# Substitutions in a minibinder against flagellar protein FliS

Target, FliS from Bacillales: MAIINPYQTYQQNSVMTASPQELTLMLYSGSVKFIKIAKRAMNDKNFQEKNTNIIKAQNIILELRSTLNSDIDMSTGLEQMYEYMYSRLLEANMKNDLEALEEVETLMTDMRNTWKQAMALARKN

Starting binder, 64 residues: MKTLSEWIREEFGEDAADDEAIDDAALEAWPQAQEGLEEFDRRFKEEIGMSVAEFMLKASSLNQ

Modelled complex:
């Protein structure tokens, strides 16, 4: 059977070698970052930048939802939380509602911190 | 007028203000992470007694 030449993979692209759980943490952190930028943009009446950054946060939420297995053990409350945050960001964007942005920022920050706790609990070293 | 990277660095510090290339790389790698996340969840269930999703929901202070 023909096999891919393993020596051609020796030069790994190791720019990003994060584990899947570290990638998840980066996405949570990125969404918080984009929401904070959108809050400042809204306060400065830079509505194009606000829109761009809210959309970036929403795209991260869609990616986080994509890892929810359709098997039941992960599908219920966490999916509902992601749906809420997505809808709240949409509402914040449409209405320039700073309080809605702050609510999602708080929720996403709590998710990030809780994910860190999960990573720490499962850590071997 | 500040660049986006400069604003993020001021708000979050240098460690938190990863550049957009790292964010893009994480998003690009994300679809391939699913099997690894399933393995992480399996280990977490064995060690902690609940799924990661259950832990996230129970440990969240905002949803209690």
């Amino acid at each position: 059977m023909a096999i891919i030449n393993p020596y051609q993979t020796y030069q790994q692209n190791s720019v990003m070698t994060a584990s899947p759980q570290e990638l998840t943490l980066m996405l949570y952190s990125g969404s918080v970052k984009f929401i904070k930028i959108a809050k400042r943009a809204m306060n400065d009446k830079n509505f194009q930048e606000k829109n761009t950054n809210i959309i970036k946060a929403q795209n991260i939420i869609l990616e986080l939802r994509s890892t929810l297995n359709s098997d039941i053990d992960m599908s219920t409350g966490l999916e509902q939380m992601y749906e809420y945050m997505y809808s709240r960001l949409l509402e914040a964007n449409m209405k320039n509602d700073l309080e809605a942005l702050e609510e999602v920022e708080t929720l996403m920050t709590d998710m990030r911190n809780t994910w860190k706790q999960a990573m720490a609990l499962a850590r071997k070293n | 007028m500040k660049t986006l990277s400069e604003w993020i660095r001021e708000e979050f510090g240098e460690d938190a203000a990863d550049d957009e290339a790292i964010d893009d790389a994480a998003l690009e790698a994300w679809p391939q992470a699913q099997e690894g996340l399933e393995e992480f969840d399996r280990r977490f269930k064995e060690e902690i007694g609940m799924s990661v999703a259950e832990f996230m929901l129970k440990a969240s202070s905002l949803n209690q």

The site was mostly helical. Binder helix 2 lay across FliS P20, L23, T24, L27, E63, L64 and T67 and formed a salt bridge with FliS K33. Helix 3 covered FliS Y28, M111, T114, W115, A118 and L121, and the binder's tail hydrogen-bonded to FliS D110. Nothing was measured; all structures and binding effects were model predictions.

## W to Y at position 30

The predicted effect of W to Y at position 30, judged against the starting design, was a large improvement in binding. Both rings reached from helix 2 to FliS L23, T24, L27, E63, L64 and T67. Tyrosine exchanged hydrogen bonds with target S66 and the E63 backbone for one with T24, suggesting that a smaller ring tipped with a hydroxyl suited this pocket. Binder E11 also gained a salt bridge with FliS K36. This variant became the running best.

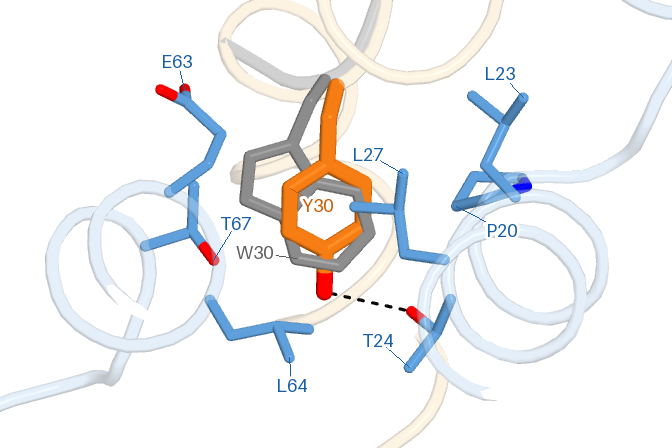
W to Y at position 30, old side chain gray and new orange, with FliS residues including T24, L27 and E63 in blue. Throughout, dashed lines are the polar contacts of just the one model drawn; a bond that most other predictions lack is treated as absent in the text.

## D to N at position 15

With D to N at position 15, the binder's hold was predicted to tighten. This loop aspartate had no steady partner, and asparagine only grazed FliS Y7. The benefit may have been indirect, since in helix 1 binder L4 gained contact with FliS R40, and binder F12 with FliS I37. The substitution was kept.

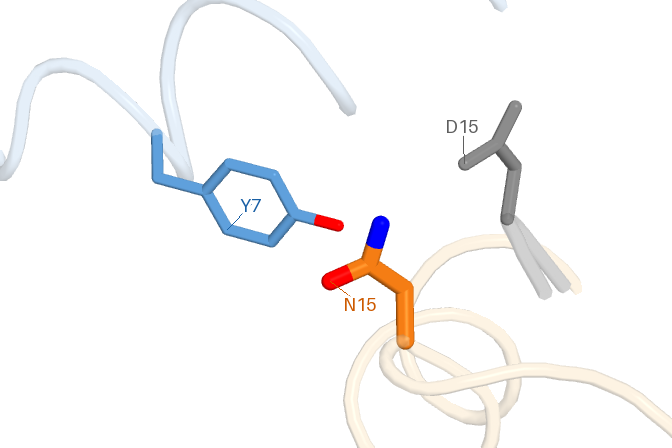
D to N at position 15 beside FliS Y7, with the old binder laid onto the new pose.

## D to F at position 23, F to D at 44, E to L at 47

Computed against the running best, D to F at position 23, F to D at 44 and E to L at 47 were strongly negative for binding. In helix 2, D23 had paired with FliS K33, F44 had rested on FliS A118, and E47 on FliS N125. The variant could not be placed reliably and was dropped. A charge at the nonpolar contact of position 44 was one plausible cause, but no substitution was isolated.

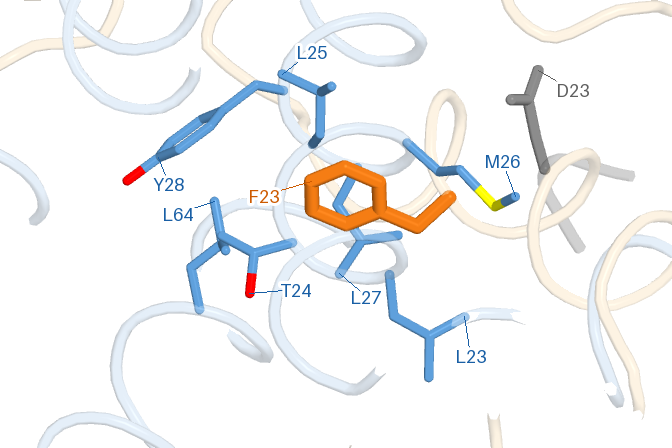
D to F at position 23, laid onto the earlier design's pose, with FliS M26, L27 and nearby residues.

## M to F at position 56

Affinity with M to F at position 56 was estimated to be far lower than that of the running best. Methionine had extended from helix 3 among FliS Y28, M111, T114 and W115. No dependable complex emerged with phenylalanine, perhaps because a rigid ring could not follow a space that suited a flexible chain. Methionine stayed.

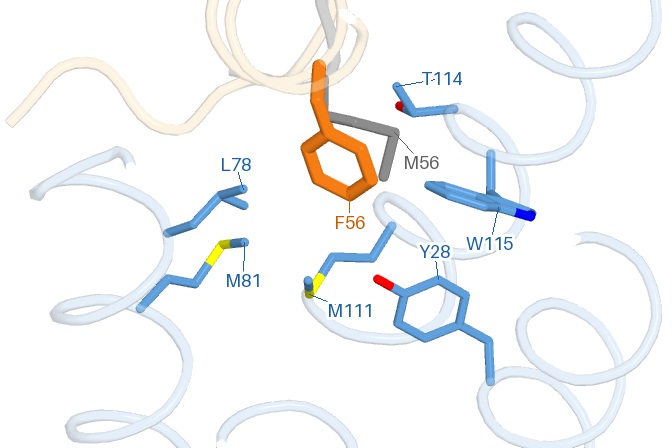
M to F at position 56 among FliS Y28, M111, T114 and W115.

## D to I at position 23, E to K at 47

Together, D to I at position 23 and E to K at 47 improved predicted binding. Position 23 gave up its salt bridge with FliS K33 and packed against target G30 and F34, a nonpolar surface where glycine leaves room for a branched chain. Position 47 traded contact with FliS N125 for a hydrogen bond to the target's A122 backbone. Either change could have supplied the gain, and both were carried forward.

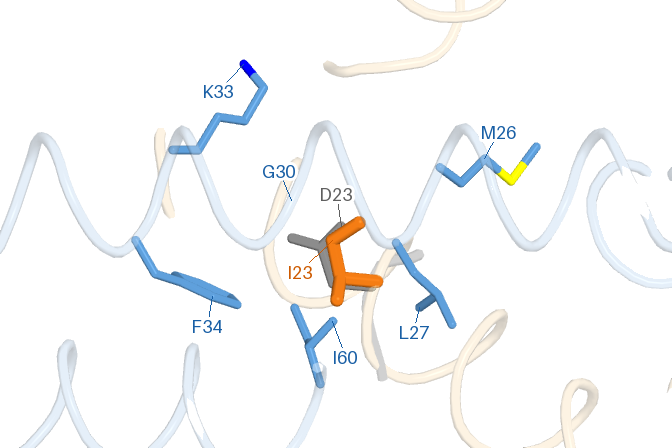
D to I at position 23 with FliS G30, K33 and F34.

## A to G at position 25, A to L at 29

With A to G at position 25 and A to L at 29, the binder's hold was expected to stay about the same. In helix 2, glycine nearly lost contact with FliS V15, while leucine settled on target V15 and M16, extending alanine's faint contact. The added packing may have offset glycine's lost methyl group and poor helix propensity. Neither was kept.

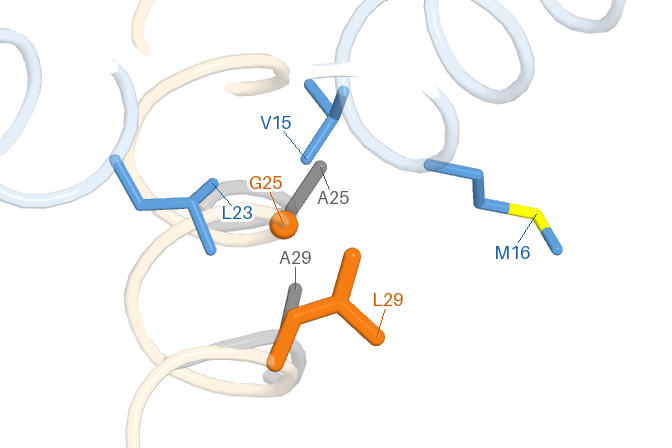
A to G at position 25 and A to L at 29, with FliS V15, M16 and L23.

## F to T at position 55

F to T at position 55 was computed to be negative for binding. The helix 3 phenylalanine had covered FliS T114, Q117, A118 and L121, whereas threonine only brushed T114. The short, polar side chain probably left too much of that helix face uncovered, despite some new contacts elsewhere. Phenylalanine stayed.

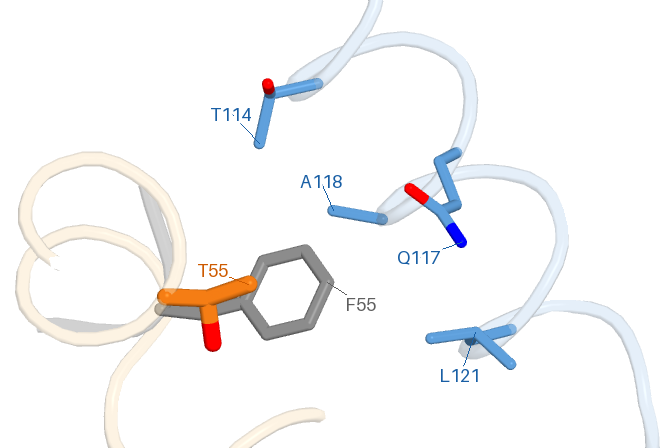
F to T at position 55 with FliS T114, Q117, A118 and L121.

## I to M at position 23, F to M at 40, F to T at 55

The variant combining I to M at position 23, F to M at 40 and F to T at 55 had far lower estimated affinity than the running best. It yielded no trustworthy binding arrangement and was discarded. Binder F40, in helix 2, had packed against FliS Q21, W115, M119 and A122, and binder I23 against FliS G30 and F34. Threonine at 55 had cost less alone, so one or both methionines probably added to the loss.

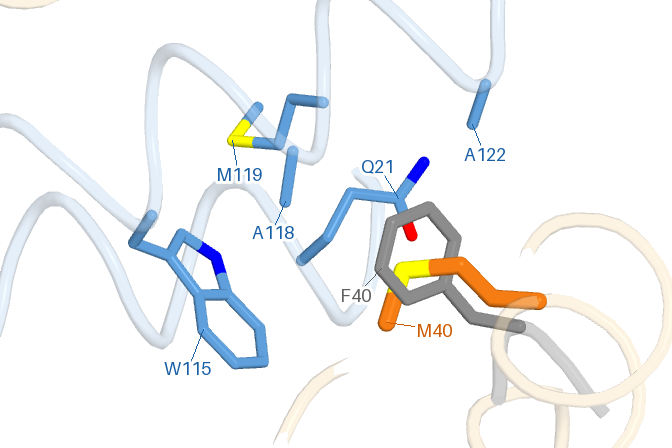
F to M at position 40, laid onto the earlier design's pose, with FliS Q21, W115, M119 and A122.

## Y to E at position 30, L to I at 37, M to W at 56

The modelled effect of Y to E at position 30, L to I at 37 and M to W at 56 was a large reduction in binding. The binder's placement became uncertain, and none was kept. Glutamate would bring charge into tyrosine's leucine-rich pocket, tryptophan might crowd methionine's site, and isoleucine would reshape the contact with FliS P20. Their contributions could not be separated.

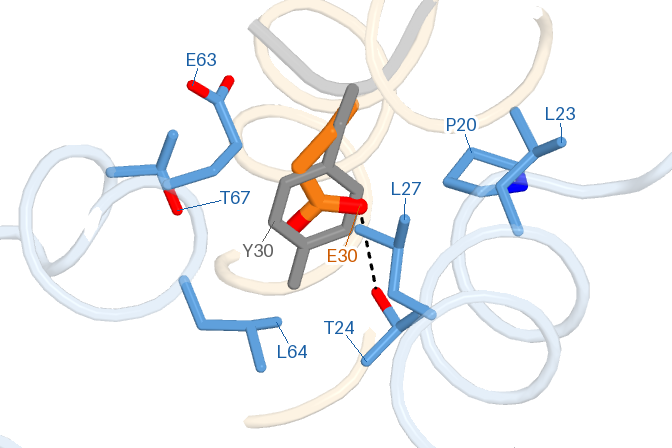
Y to E at position 30 with FliS L23, T24, L27, E63 and L64.

## R to Q at position 43

With R to Q at position 43, the predicted hold was essentially unchanged. Neither side chain made steady contact with FliS from this helix 2 position, which probably explained why losing the charge mattered little. Arginine stayed.

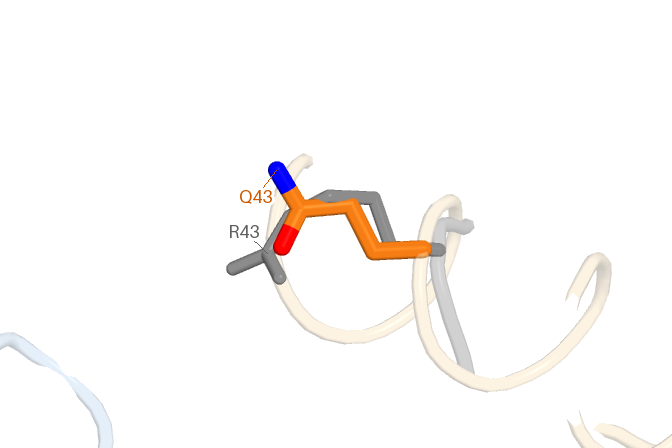
R to Q at position 43, with no target residue close enough to draw.

## E to Q at position 20, I to Y at 23

Computed against the running best, E to Q at position 20 with I to Y at 23 was negative for binding. In helix 2, glutamine replaced a salt bridge to FliS K56 with a hydrogen bond. Tyrosine kept isoleucine's contacts with target G30 and F34 and added M26 and K33. The lost charge pair or the bulkier ring may have outweighed that broader contact. Both were dropped.

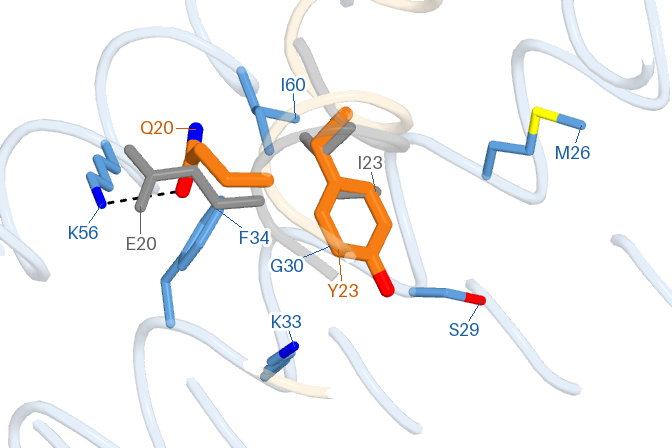
E to Q at position 20 and I to Y at 23, with FliS M26, G30, K33, F34 and K56.

## I to L at position 22

Estimated affinity with I to L at position 22 was close to that of the running best. Both isomers rested on FliS Q11 from helix 2, consistent with an even exchange, although a few contacts shifted elsewhere. This variant was not adopted.

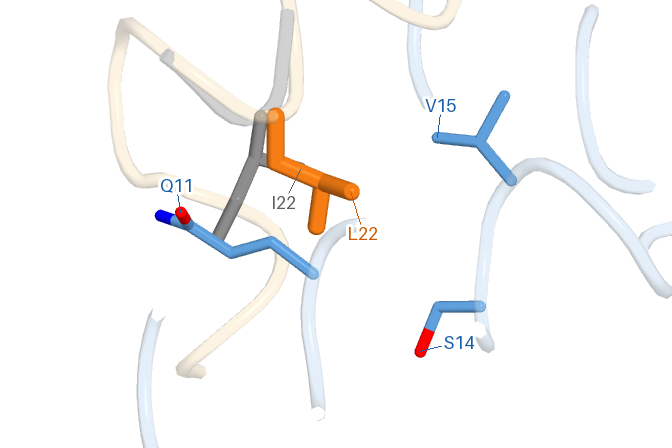
I to L at position 22 with FliS Q11, S14 and V15.

## D to E at position 18, E to D at 20, I to L at 22

The joint effect of D to E at position 18, E to D at 20 and I to L at 22 was an improvement in predicted binding. Early in helix 2, position 18 had lacked a steady partner; glutamate now touched FliS Y7 and made a backbone hydrogen bond with FliS Q11. The shorter acid at 20 switched its salt bridge from target K56 to K33, and leucine reached target V15 as well as Q11. Binder D19 also gained hydrogen bonds to FliS Y7 and Q11.

Leucine alone had been neutral, so the gain probably required at least one of the altered acids. All three were carried forward.

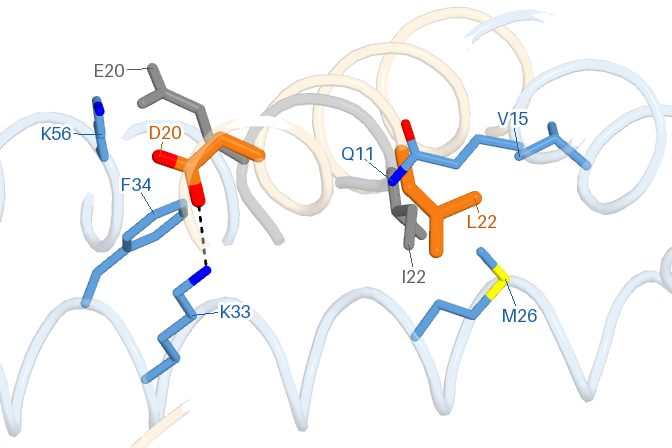
E to D at position 20 and I to L at 22, with FliS Q11, V15, K33, F34 and K56.

## L to N at position 57

With L to N at position 57, the binder's hold was predicted to loosen. The helix 3 leucine had lain against FliS T76 and G77, while asparagine scarcely reached T76, suggesting that this edge needed nonpolar cover. The distant hydrogen bonds from binder D19 also disappeared. Leucine stayed.

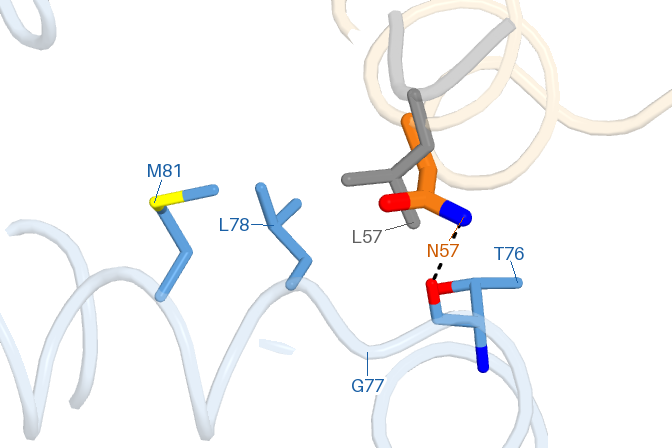
L to N at position 57 with FliS T76, G77, L78 and M81.

## E to D at position 18, F to Y at 55, M to F at 56

E to D at position 18, F to Y at 55 and M to F at 56 were together computed as negative for binding. Aspartate lost the hydrogen bond with FliS Q11 and most contact with FliS Y7. Tyrosine retained the ring's packing and added a hydrogen bond to target Q117. Phenylalanine at 56 contacted target L78 instead of Y28.

Its earlier result made that phenylalanine a suspect, though the contacts did not explain why the loss was milder here. None was kept.

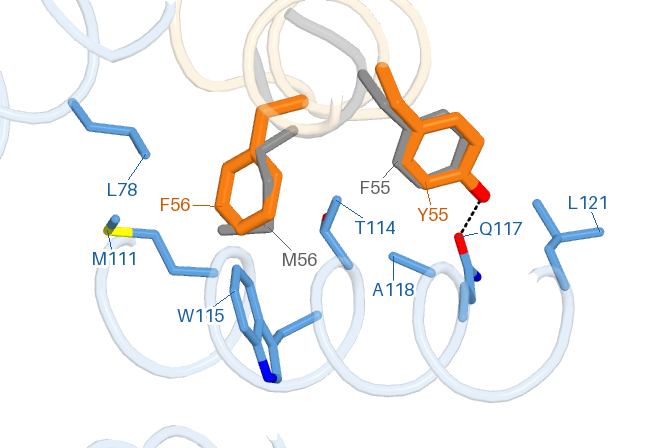
F to Y at position 55 and M to F at 56, with FliS L78, M111, W115 and Q117.

## W to F at position 7

Affinity with W to F at position 7 was estimated to be lower than that of the running best. Tryptophan in helix 1 had lain against FliS K36, I37 and R40. With phenylalanine the binder shifted, the ring met FliS Y10, and binder K2 and L4 lost contact with FliS R40. The broader indole probably helped seat this helix, and it was retained.

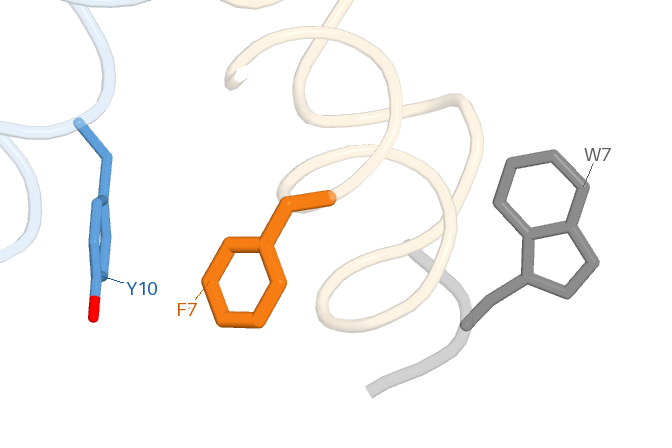
W to F at position 7 beside FliS Y10, with the old binder laid onto the new pose.

## Y to M at position 30, R to F at 43

The predicted effect of Y to M at position 30 with R to F at 43 was a reduction in binding. Methionine remained in the pocket but lost FliS L64 and T24, including the hydrogen bond. Phenylalanine gave position 43 a new contact with FliS A122, while binder F40 lost FliS W115. Poorer filling of the pocket was a plausible cause, though neither substitution was tested alone. Both were dropped.

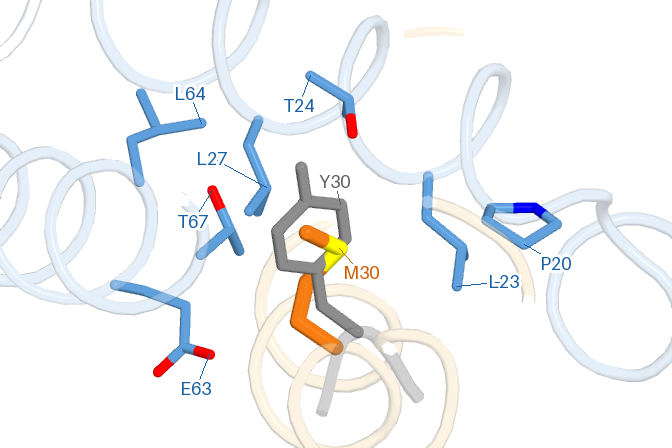
Y to M at position 30 with FliS L23, T24, L27, E63, L64 and T67.

## The resulting design

The overall best carried D to N at position 15, D to E at 18, E to D at 20, I to L at 22, D to I at 23, W to Y at 30 and E to K at 47. Its predicted binding was far better than the starting design's, and its interface was modelled with confidence.

Final binder: MKTLSEWIREEFGENAAEDDALIDAALEAYPQAQEGLEEFDRRFKEKIGMSVAEFMLKASSLNQ

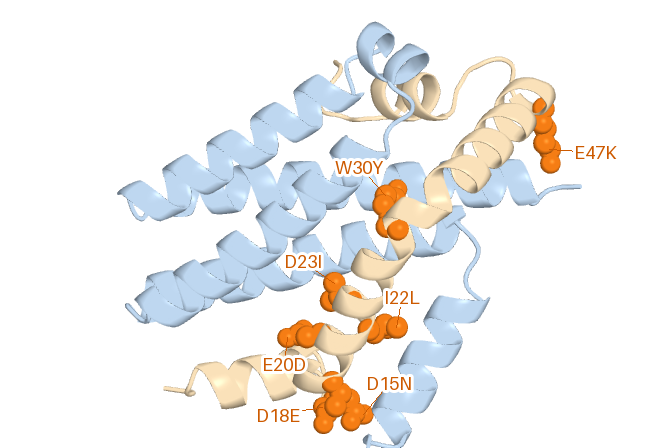
The whole final complex, with FliS pale blue, the binder pale orange and side chains that differ from the start as orange spheres.

## What FliS wanted from a binder

The predictions favored nonpolar anchors on all three binder helices. Single substitutions supported tyrosine at 30, hydrogen-bonded to FliS T24, and flexible methionine at 56, beside FliS Y28 and W115. They also supported tryptophan at 7, phenylalanine at 55 and leucine at 57, plus neutral asparagine in the loop at 15.

Evidence from combined substitutions was less specific. It favored isoleucine at 23 against FliS G30 and F34 together with lysine at 47, and glutamate at 18, aspartate at 20 and leucine at 22 as a group facing FliS Y7, Q11, V15 and K33. Binder F40 and F44 appeared worth preserving, although neither was changed alone.

The predictions argued against aromatic bulk at 56, small polar residues at 55 or 57, and a smaller ring at 7. Both variants that removed the ring at 30 also fared worse. Extra contact alone was a poor guide, since the variants with leucine at 29, tyrosine at 23 or phenylalanine at 43 touched more of FliS at those positions without improving predicted binding.